User: How can a small helical binder grip a site that mixes exposed aromatic and aliphatic side chains with backbone groups needing hydrogen-bond partners? The target is adenylate cyclase Cya3 from Roseobacteraceae, possibly just one domain of it.

Target: MGWLEVYADRPAEAFGHFEHAMRLSPLDPMNFNNLVGMASAHQISGGYGASADLFLRALMERPSAFWIHRNLAPALLAAGRIDEAEVSKAALLKAYPDMTIRRYKEAMVFSPQALEGFSVYLRKLGIPEE

Starting binder: SSEKIRELRELRREIKEILDRNGAGNLSDDDYEEIYRIMEKIAEIIGEDDPDYALHRLQNILA

Computed backbone of the complex, before any changes:
Amino acid sequence: MGWLEVYADRPAEAFGHFEHAMRLSPLDPMNFNNLVGMASAHQISGGYGASADLFLRALMERPSAFWIHRNLAPALLAAGRIDEAEVSKAALLKAYPDMTIRRYKEAMVFSPQALEGFSVYLRKLGIPEE
Amino acid sequence: SSEKIRELRELRREIKEILDRNGAGNLSDDDYEEIYRIMEKIAEIIGEDDPDYALHRLQNILA
């Protein structure tokens, strides 16, 4: 259960599931999902650089997956990759022009603690609270 | 349909309540079972075979 473990703040277990799934089926179209899952697990455990790299790999596979920027933009800023974070923020607002922190937290199923952690960086990027 | 969207919003709300109840890192086995049953309902509504993947997809469907 990879995603359930992410949302339950169990990133080590989540990462293990996604990594194992990739090993068993390396040509599976679901490998995009495994990349995003592993990136999310790294993000909630504070591995922001690894998280950003995995989200960027996922976008290379599926450039139209604009929803990834909801996680990528804050991960990039948290990793100190400021110029990349601003580029990701621009893509985020193009996809979600009415985004606020409140709407972000409502839409996402991450724990309240994880969402507040991501929101610190979204606020620094200039995303409004309401 | 609007009925399906309303049902999915309620299921999302239910999962979030369970995750908030005792803190996400402190979920009991009963909490995990309850969440999994909700994930199965989501999967059935959206036509997804994998309940775990269905939960992830919900964020993109309801965004």

Model: It has to cover the greasy surfaces without stranding polar groups. Every structure and outcome here is predicted, not measured. Each trial makes substitutions in the binder and is compared with the reference, the best design so far.

User: In the model, does Asp20→Asn in helix 1 tighten or loosen the complex?

Model: Neither; the modelled complex is about as tight, so the reference stays. Both side chains rest against target Pro112, a contact that apparently needs no charge.

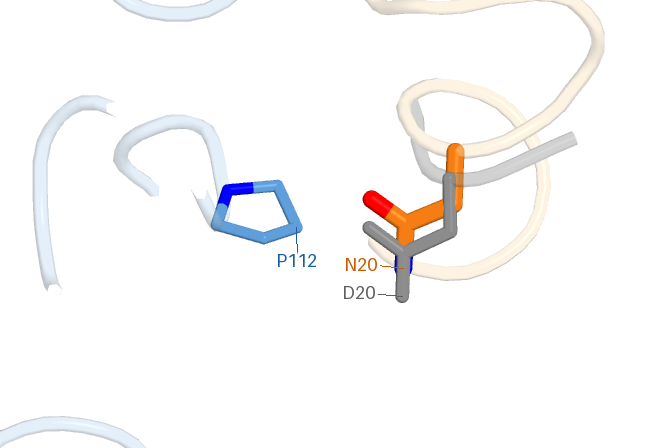
Asp20→Asn beside target Pro112, with the old side chain gray, the new one orange and target residues blue. Throughout, dashed lines are the polar contacts of just the one model drawn; the text counts only contacts that most of the models share.

User: Does His56→Trp in helix 3 make the binder less effective?

Model: Yes, far less, by prediction. Tryptophan keeps histidine's contacts with target Trp3 and Trp67 and adds Phe32 and Val36, but loses the hydrogen bond to target Tyr7. This spot seems to suit a smaller, polar ring.

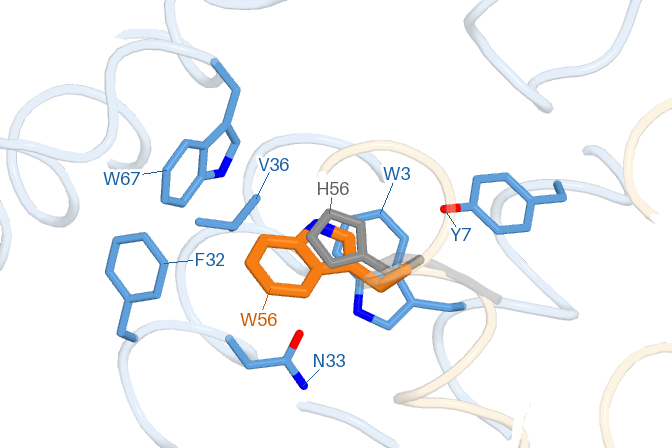
His56→Trp among target Trp3, Tyr7, Phe32, Val36 and Trp67.

User: Rank Arg12→His, Leu27→Phe, Asp52→Gly and Tyr53→Phe together against the reference.

Model: The reference is predicted to bind far more strongly. The variant has no reliable placement. In the reference, Arg12 hydrogen-bonds to the backbone of target Glu106, and Asp52 to that of target Gly2, Trp3 and Leu4. Losing these could matter, but no substitution is isolated.

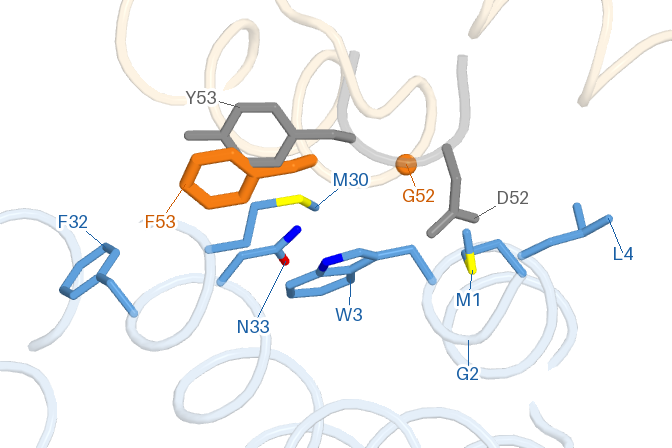
Asp52→Gly and Tyr53→Phe near target Gly2, Trp3, Leu4, Met30 and Asn33.

User: Do Leu19→Ile, Ala24→Gly, Tyr32→Phe and Gln59→Leu do anything to binding?

Model: Yes, they weaken predicted binding. Leucine cannot reproduce Gln59's side-chain hydrogen bonding at target Tyr7 and the Val109 backbone, and phenylalanine drops the bond to target Arg10. Positions 19 and 24 also leave target Ala8, so the cost may be shared.

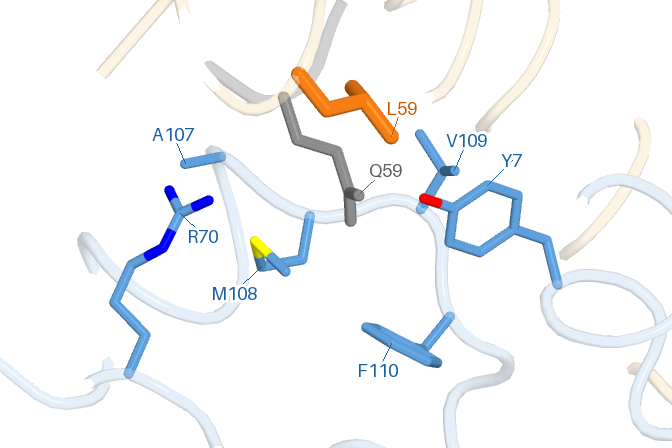
Gln59→Leu near target Tyr7, Arg70, Met108 and Val109.

User: Is Met39→Phe in helix 2 an upgrade?

Model: No, a large predicted downgrade. The ring stays on target Leu4 but trades Met1 for Tyr7, while binder His56 switches its hydrogen bond from target Tyr7 to Asn33. A rigid ring may disturb packing that flexible methionine accommodates.

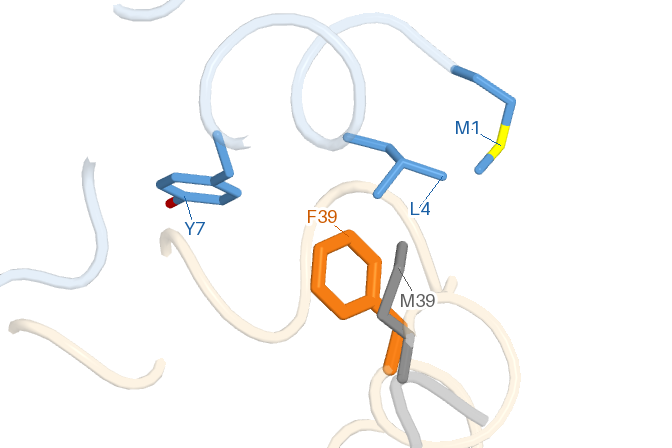
Met39→Phe beside target Met1, Leu4 and Tyr7.

User: Do Asp20→Asn, Ala24→Ser, Ile35→Ser and Asn60→Tyr tighten or loosen the complex?

Model: They tighten the modelled complex, and all four enter the reference. Ser24, in the loop, gains hydrogen bonds to target Asp9 and Gln113. Ser35 still touches target Leu4, and Tyr60 keeps target Trp67 while losing a bond to Arg70. Asn20 was neutral alone, but the credit cannot otherwise be divided.

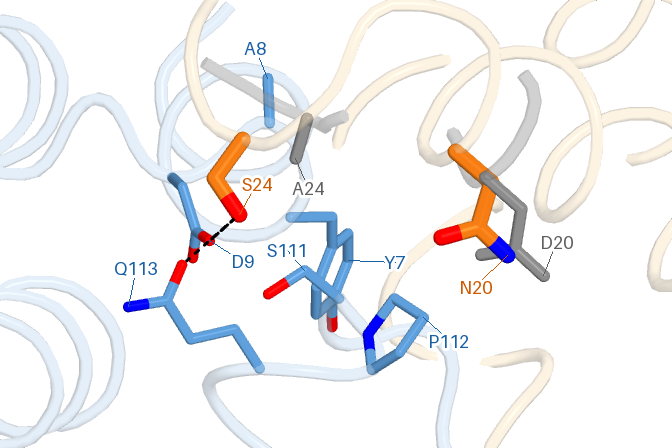
Ala24→Ser and Asp20→Asn near target Asp9, Pro112 and Gln113.

User: Do Lys16→His, Ser24→Ala, Asp52→Ala and Ala63→Leu make the binder less effective?

Model: Yes, less effective in the model. His16 bonds to the backbone of target Phe110 instead of Lys105 and Met108, and both alanines lose their predecessors' hydrogen bonds. Leu63 adds packing around target Tyr96, apparently too little to compensate.

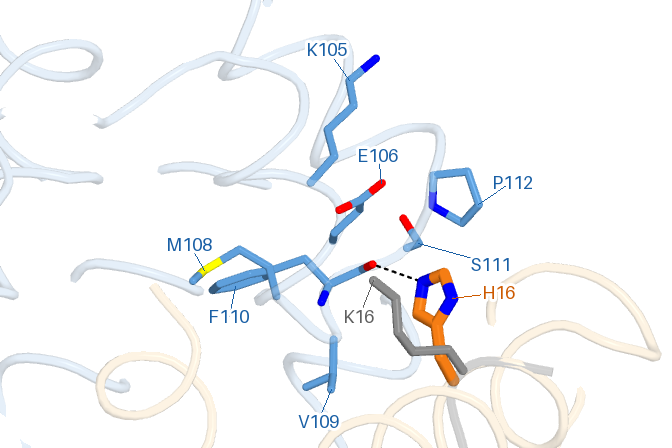
Lys16→His near target Lys105, Met108 and Phe110.

User: Which binds more strongly, the reference or a variant with Arg12→Asn, Met39→Leu and Asp52→Ala?

Model: The reference, by a wide predicted margin. The variant's position is uncertain. Shortening both Arg12 and Asp52 plausibly removes two separate holds on the target backbone, though Leu39 may contribute.

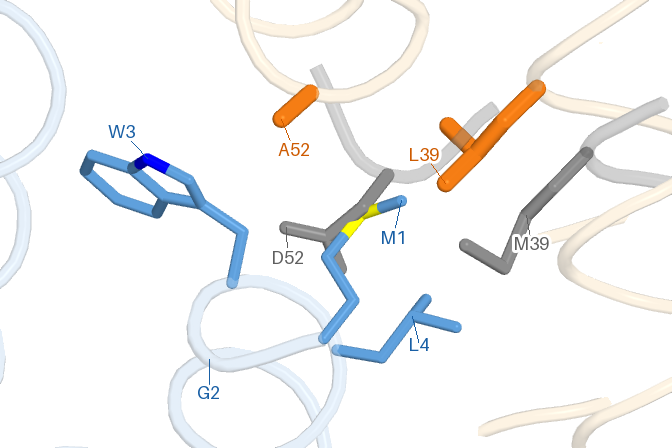
Asp52→Ala and Met39→Leu near target Met1, Gly2, Trp3 and Leu4.

User: Does Tyr60→Ile in helix 3 affect binding at all?

Model: Yes, it strengthens predicted binding and is carried forward. Both residues lie against target Trp67, and binder Ala63 now meets target Tyr96. A compact hydrophobic side chain may fit better, though the contacts explain little.

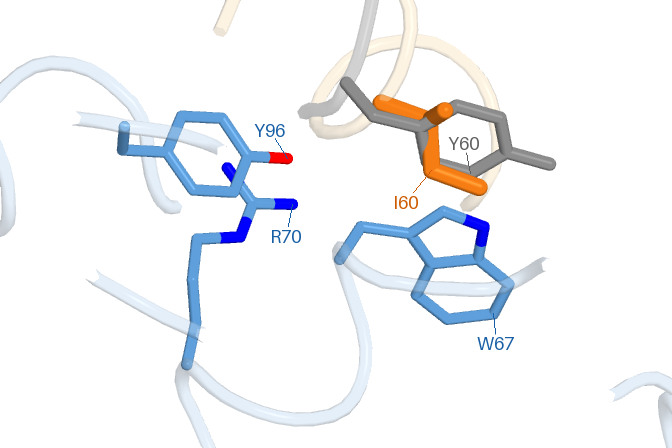
Tyr60→Ile near target Trp67, Arg70 and Tyr96.

User: Are Arg12→Lys, Leu19→Tyr, Gly25→Met and Leu55→Phe an upgrade?

Model: No, a steep predicted downgrade, with no dependable binding arrangement. Both leucines sit against target Leu4 and Tyr7 in the reference, and Gly25 bonds backbone to backbone with target Ala8. Larger residues might crowd these close approaches.

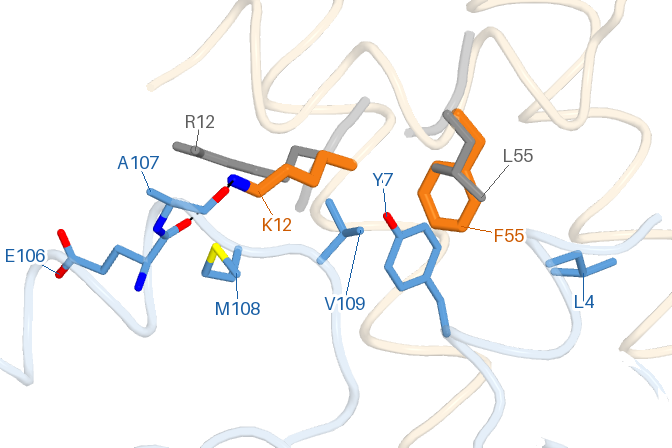
Arg12→Lys and Leu55→Phe near target Leu4, Tyr7, Glu106 and Val109.

User: Do Ser24→Ala, Leu27→Ala and Tyr32→Trp tighten or loosen the complex?

Model: They tighten it in the model, giving a new reference. Tyr32 touched target Met1 and Leu4 and bonded to Glu5; tryptophan's broader ring covers all three plus Ala8 and Arg10. Ala27's backbone bonds to target Arg10. These gains seem to outweigh losing Ser24's bond to target Asp9.

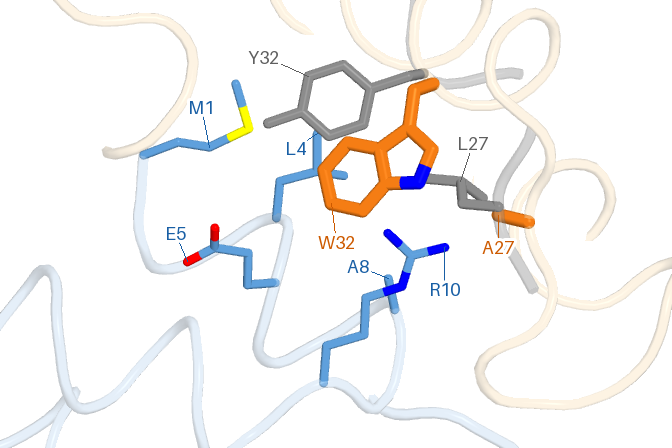
Tyr32→Trp and Leu27→Ala near target Met1, Leu4, Glu5, Ala8 and Arg10.

User: Do Arg12→Leu, Lys16→Asp and Ala27→Thr make the binder less effective?

Model: Yes, much less by prediction, and no convincing complex emerges. Arg12 and Lys16 in helix 1 donate hydrogen bonds to backbone carbonyls from target Lys105 to Met108. Leucine cannot do that, and aspartate would probably be repelled.

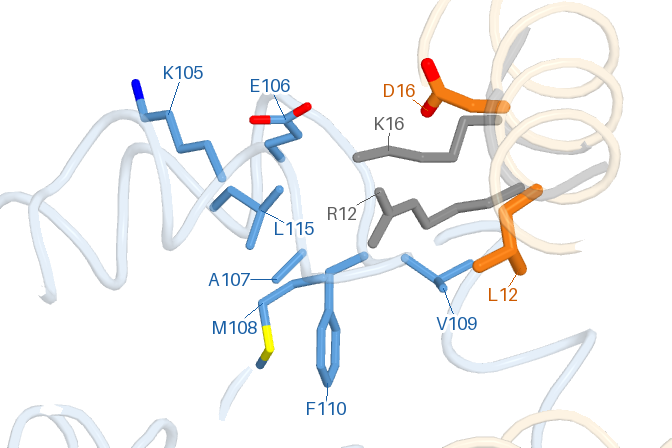
Lys16→Asp and Arg12→Leu, laid onto the earlier design's pose, near target Lys105, Glu106, Ala107 and Met108.

User: Rank Leu19→Trp, Leu55→Phe and Ile60→Val against the reference.

Model: The reference appears far stronger, and the variant cannot be placed with confidence. Two aromatics again replace the leucines on target Leu4 and Tyr7, suggesting crowding, although the smaller valine might also fit target Trp67 less well.

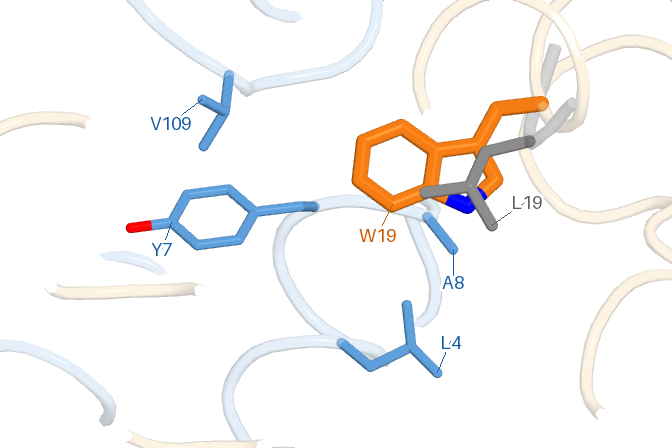
Leu19→Trp near target Leu4, Tyr7, Ala8 and Val109.

User: Do Ala27→Thr, Tyr36→Ile, Asp52→Met and Tyr53→Leu change binding?

Model: Yes, they weaken it in the model. Thr27 keeps the backbone bond to target Arg10, but Ile36 leaves target Met1 and Leu53 leaves target Met30. Met52 loses all of aspartate's backbone bonds, which greasy contact with target Met1 is unlikely to replace.

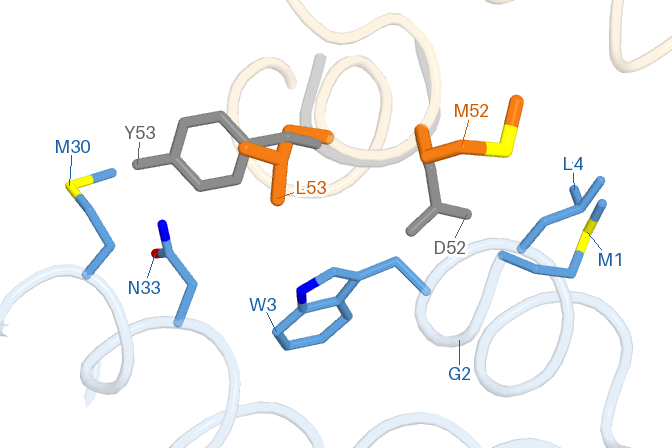
Asp52→Met and Tyr53→Leu near target Met1, Gly2, Trp3, Leu4, Met30 and Asn33.

User: Are Arg12→Lys, Ala24→Pro and Leu55→Phe an upgrade?

Model: No, a predicted downgrade. Lys12 preserves the backbone bonds to target Glu106 and Ala107, and Pro24 adds contact with target Gln113. Phe55 reaches target Val109, but binder Leu19 and Gln59 stop packing against target Tyr7, perhaps displaced by the ring.

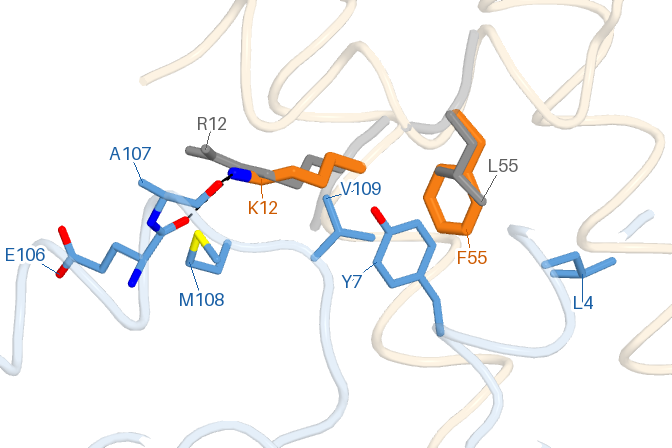
Arg12→Lys and Leu55→Phe near target Leu4, Tyr7, Glu106, Ala107 and Val109.

User: Do Lys16→Arg, Gly25→Tyr and Trp32→His tighten or loosen the complex?

Model: They loosen the modelled complex greatly. Arg16 keeps lysine's contacts, so the other two are likelier causes. Tyr25 loses the backbone bond to target Ala8, and His32 only grazes target Leu4 and Arg10.

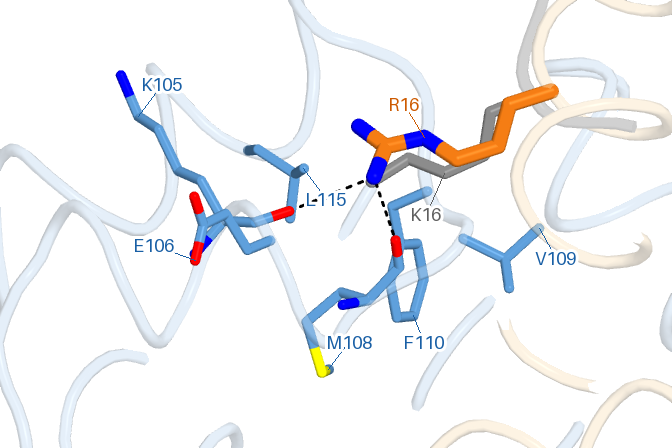
Lys16→Arg near target Lys105, Met108 and Val109.

User: Does Trp32→Ser alone make the binder less effective?

Model: Yes, less effective by prediction. Serine makes no lasting target contact, and binder Asn20, Ala24 and Ala27 lose contacts with target Ser111, Asp9 and Arg10, respectively. The large ring in helix 2 seems both to cover the target and to steady the adjoining loop.

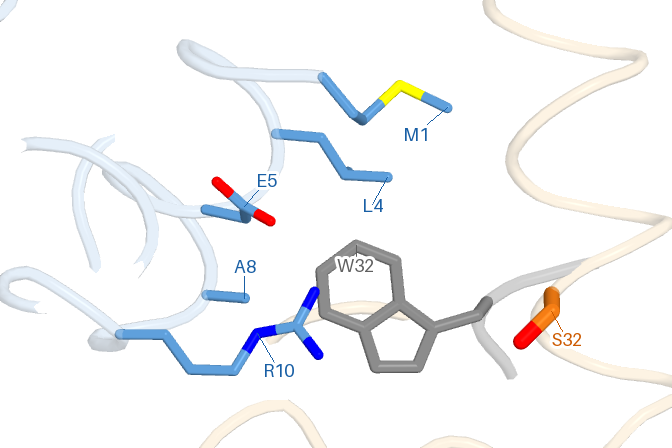
Trp32→Ser near target Met1, Leu4, Glu5, Ala8 and Arg10.

User: Which design is best overall?

Model: The one formed when Ala27 and Trp32 came in. It carries Asp20→Asn, Leu27→Ala, Tyr32→Trp, Ile35→Ser and Asn60→Ile, with Ala24 restored. It is predicted to bind far better than the start, with a confidently modelled interface.

Final binder: SSEKIRELRELRREIKEILNRNGAGNASDDDWEESYRIMEKIAEIIGEDDPDYALHRLQIILA

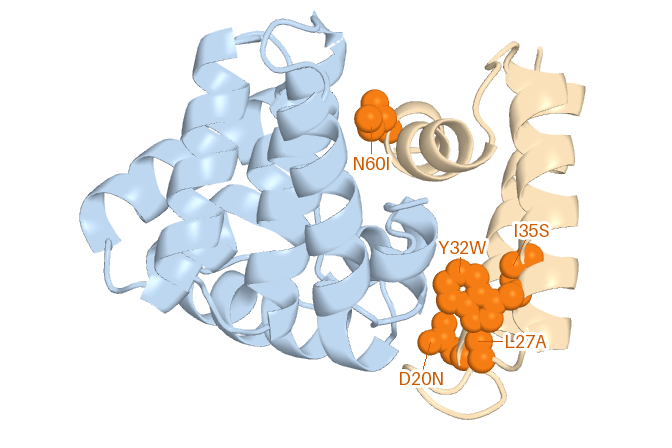
The whole final complex, with the target pale blue, the binder pale orange and side chains that differ from the start as orange spheres.

User: What does this target want from a binder?

Model: The predictions favor a broad aromatic at binder position 32, over the target's first helix and Arg10, and a compact hydrophobe at 60, against target Trp67. They favor flexible Met39 on target Leu4 and a small polar ring, His56, bonded to target Tyr7. Single substitutions support these choices.

Combined substitutions suggest the rest less firmly. Long, positive donors at 12 and 16 suit the target's backbone carbonyls, Asp52 suits the backbone amides opening its first helix, and Gln59 bonds to target Tyr7 and Val109. Leucines fit at 19 and 55, and glycine at 25.

The models disfavor shrinking position 32, putting bulky rings at 39 or 56 and probably at 19, 25 or 55, and trading hydrogen bonds to the target backbone for extra hydrophobic contact.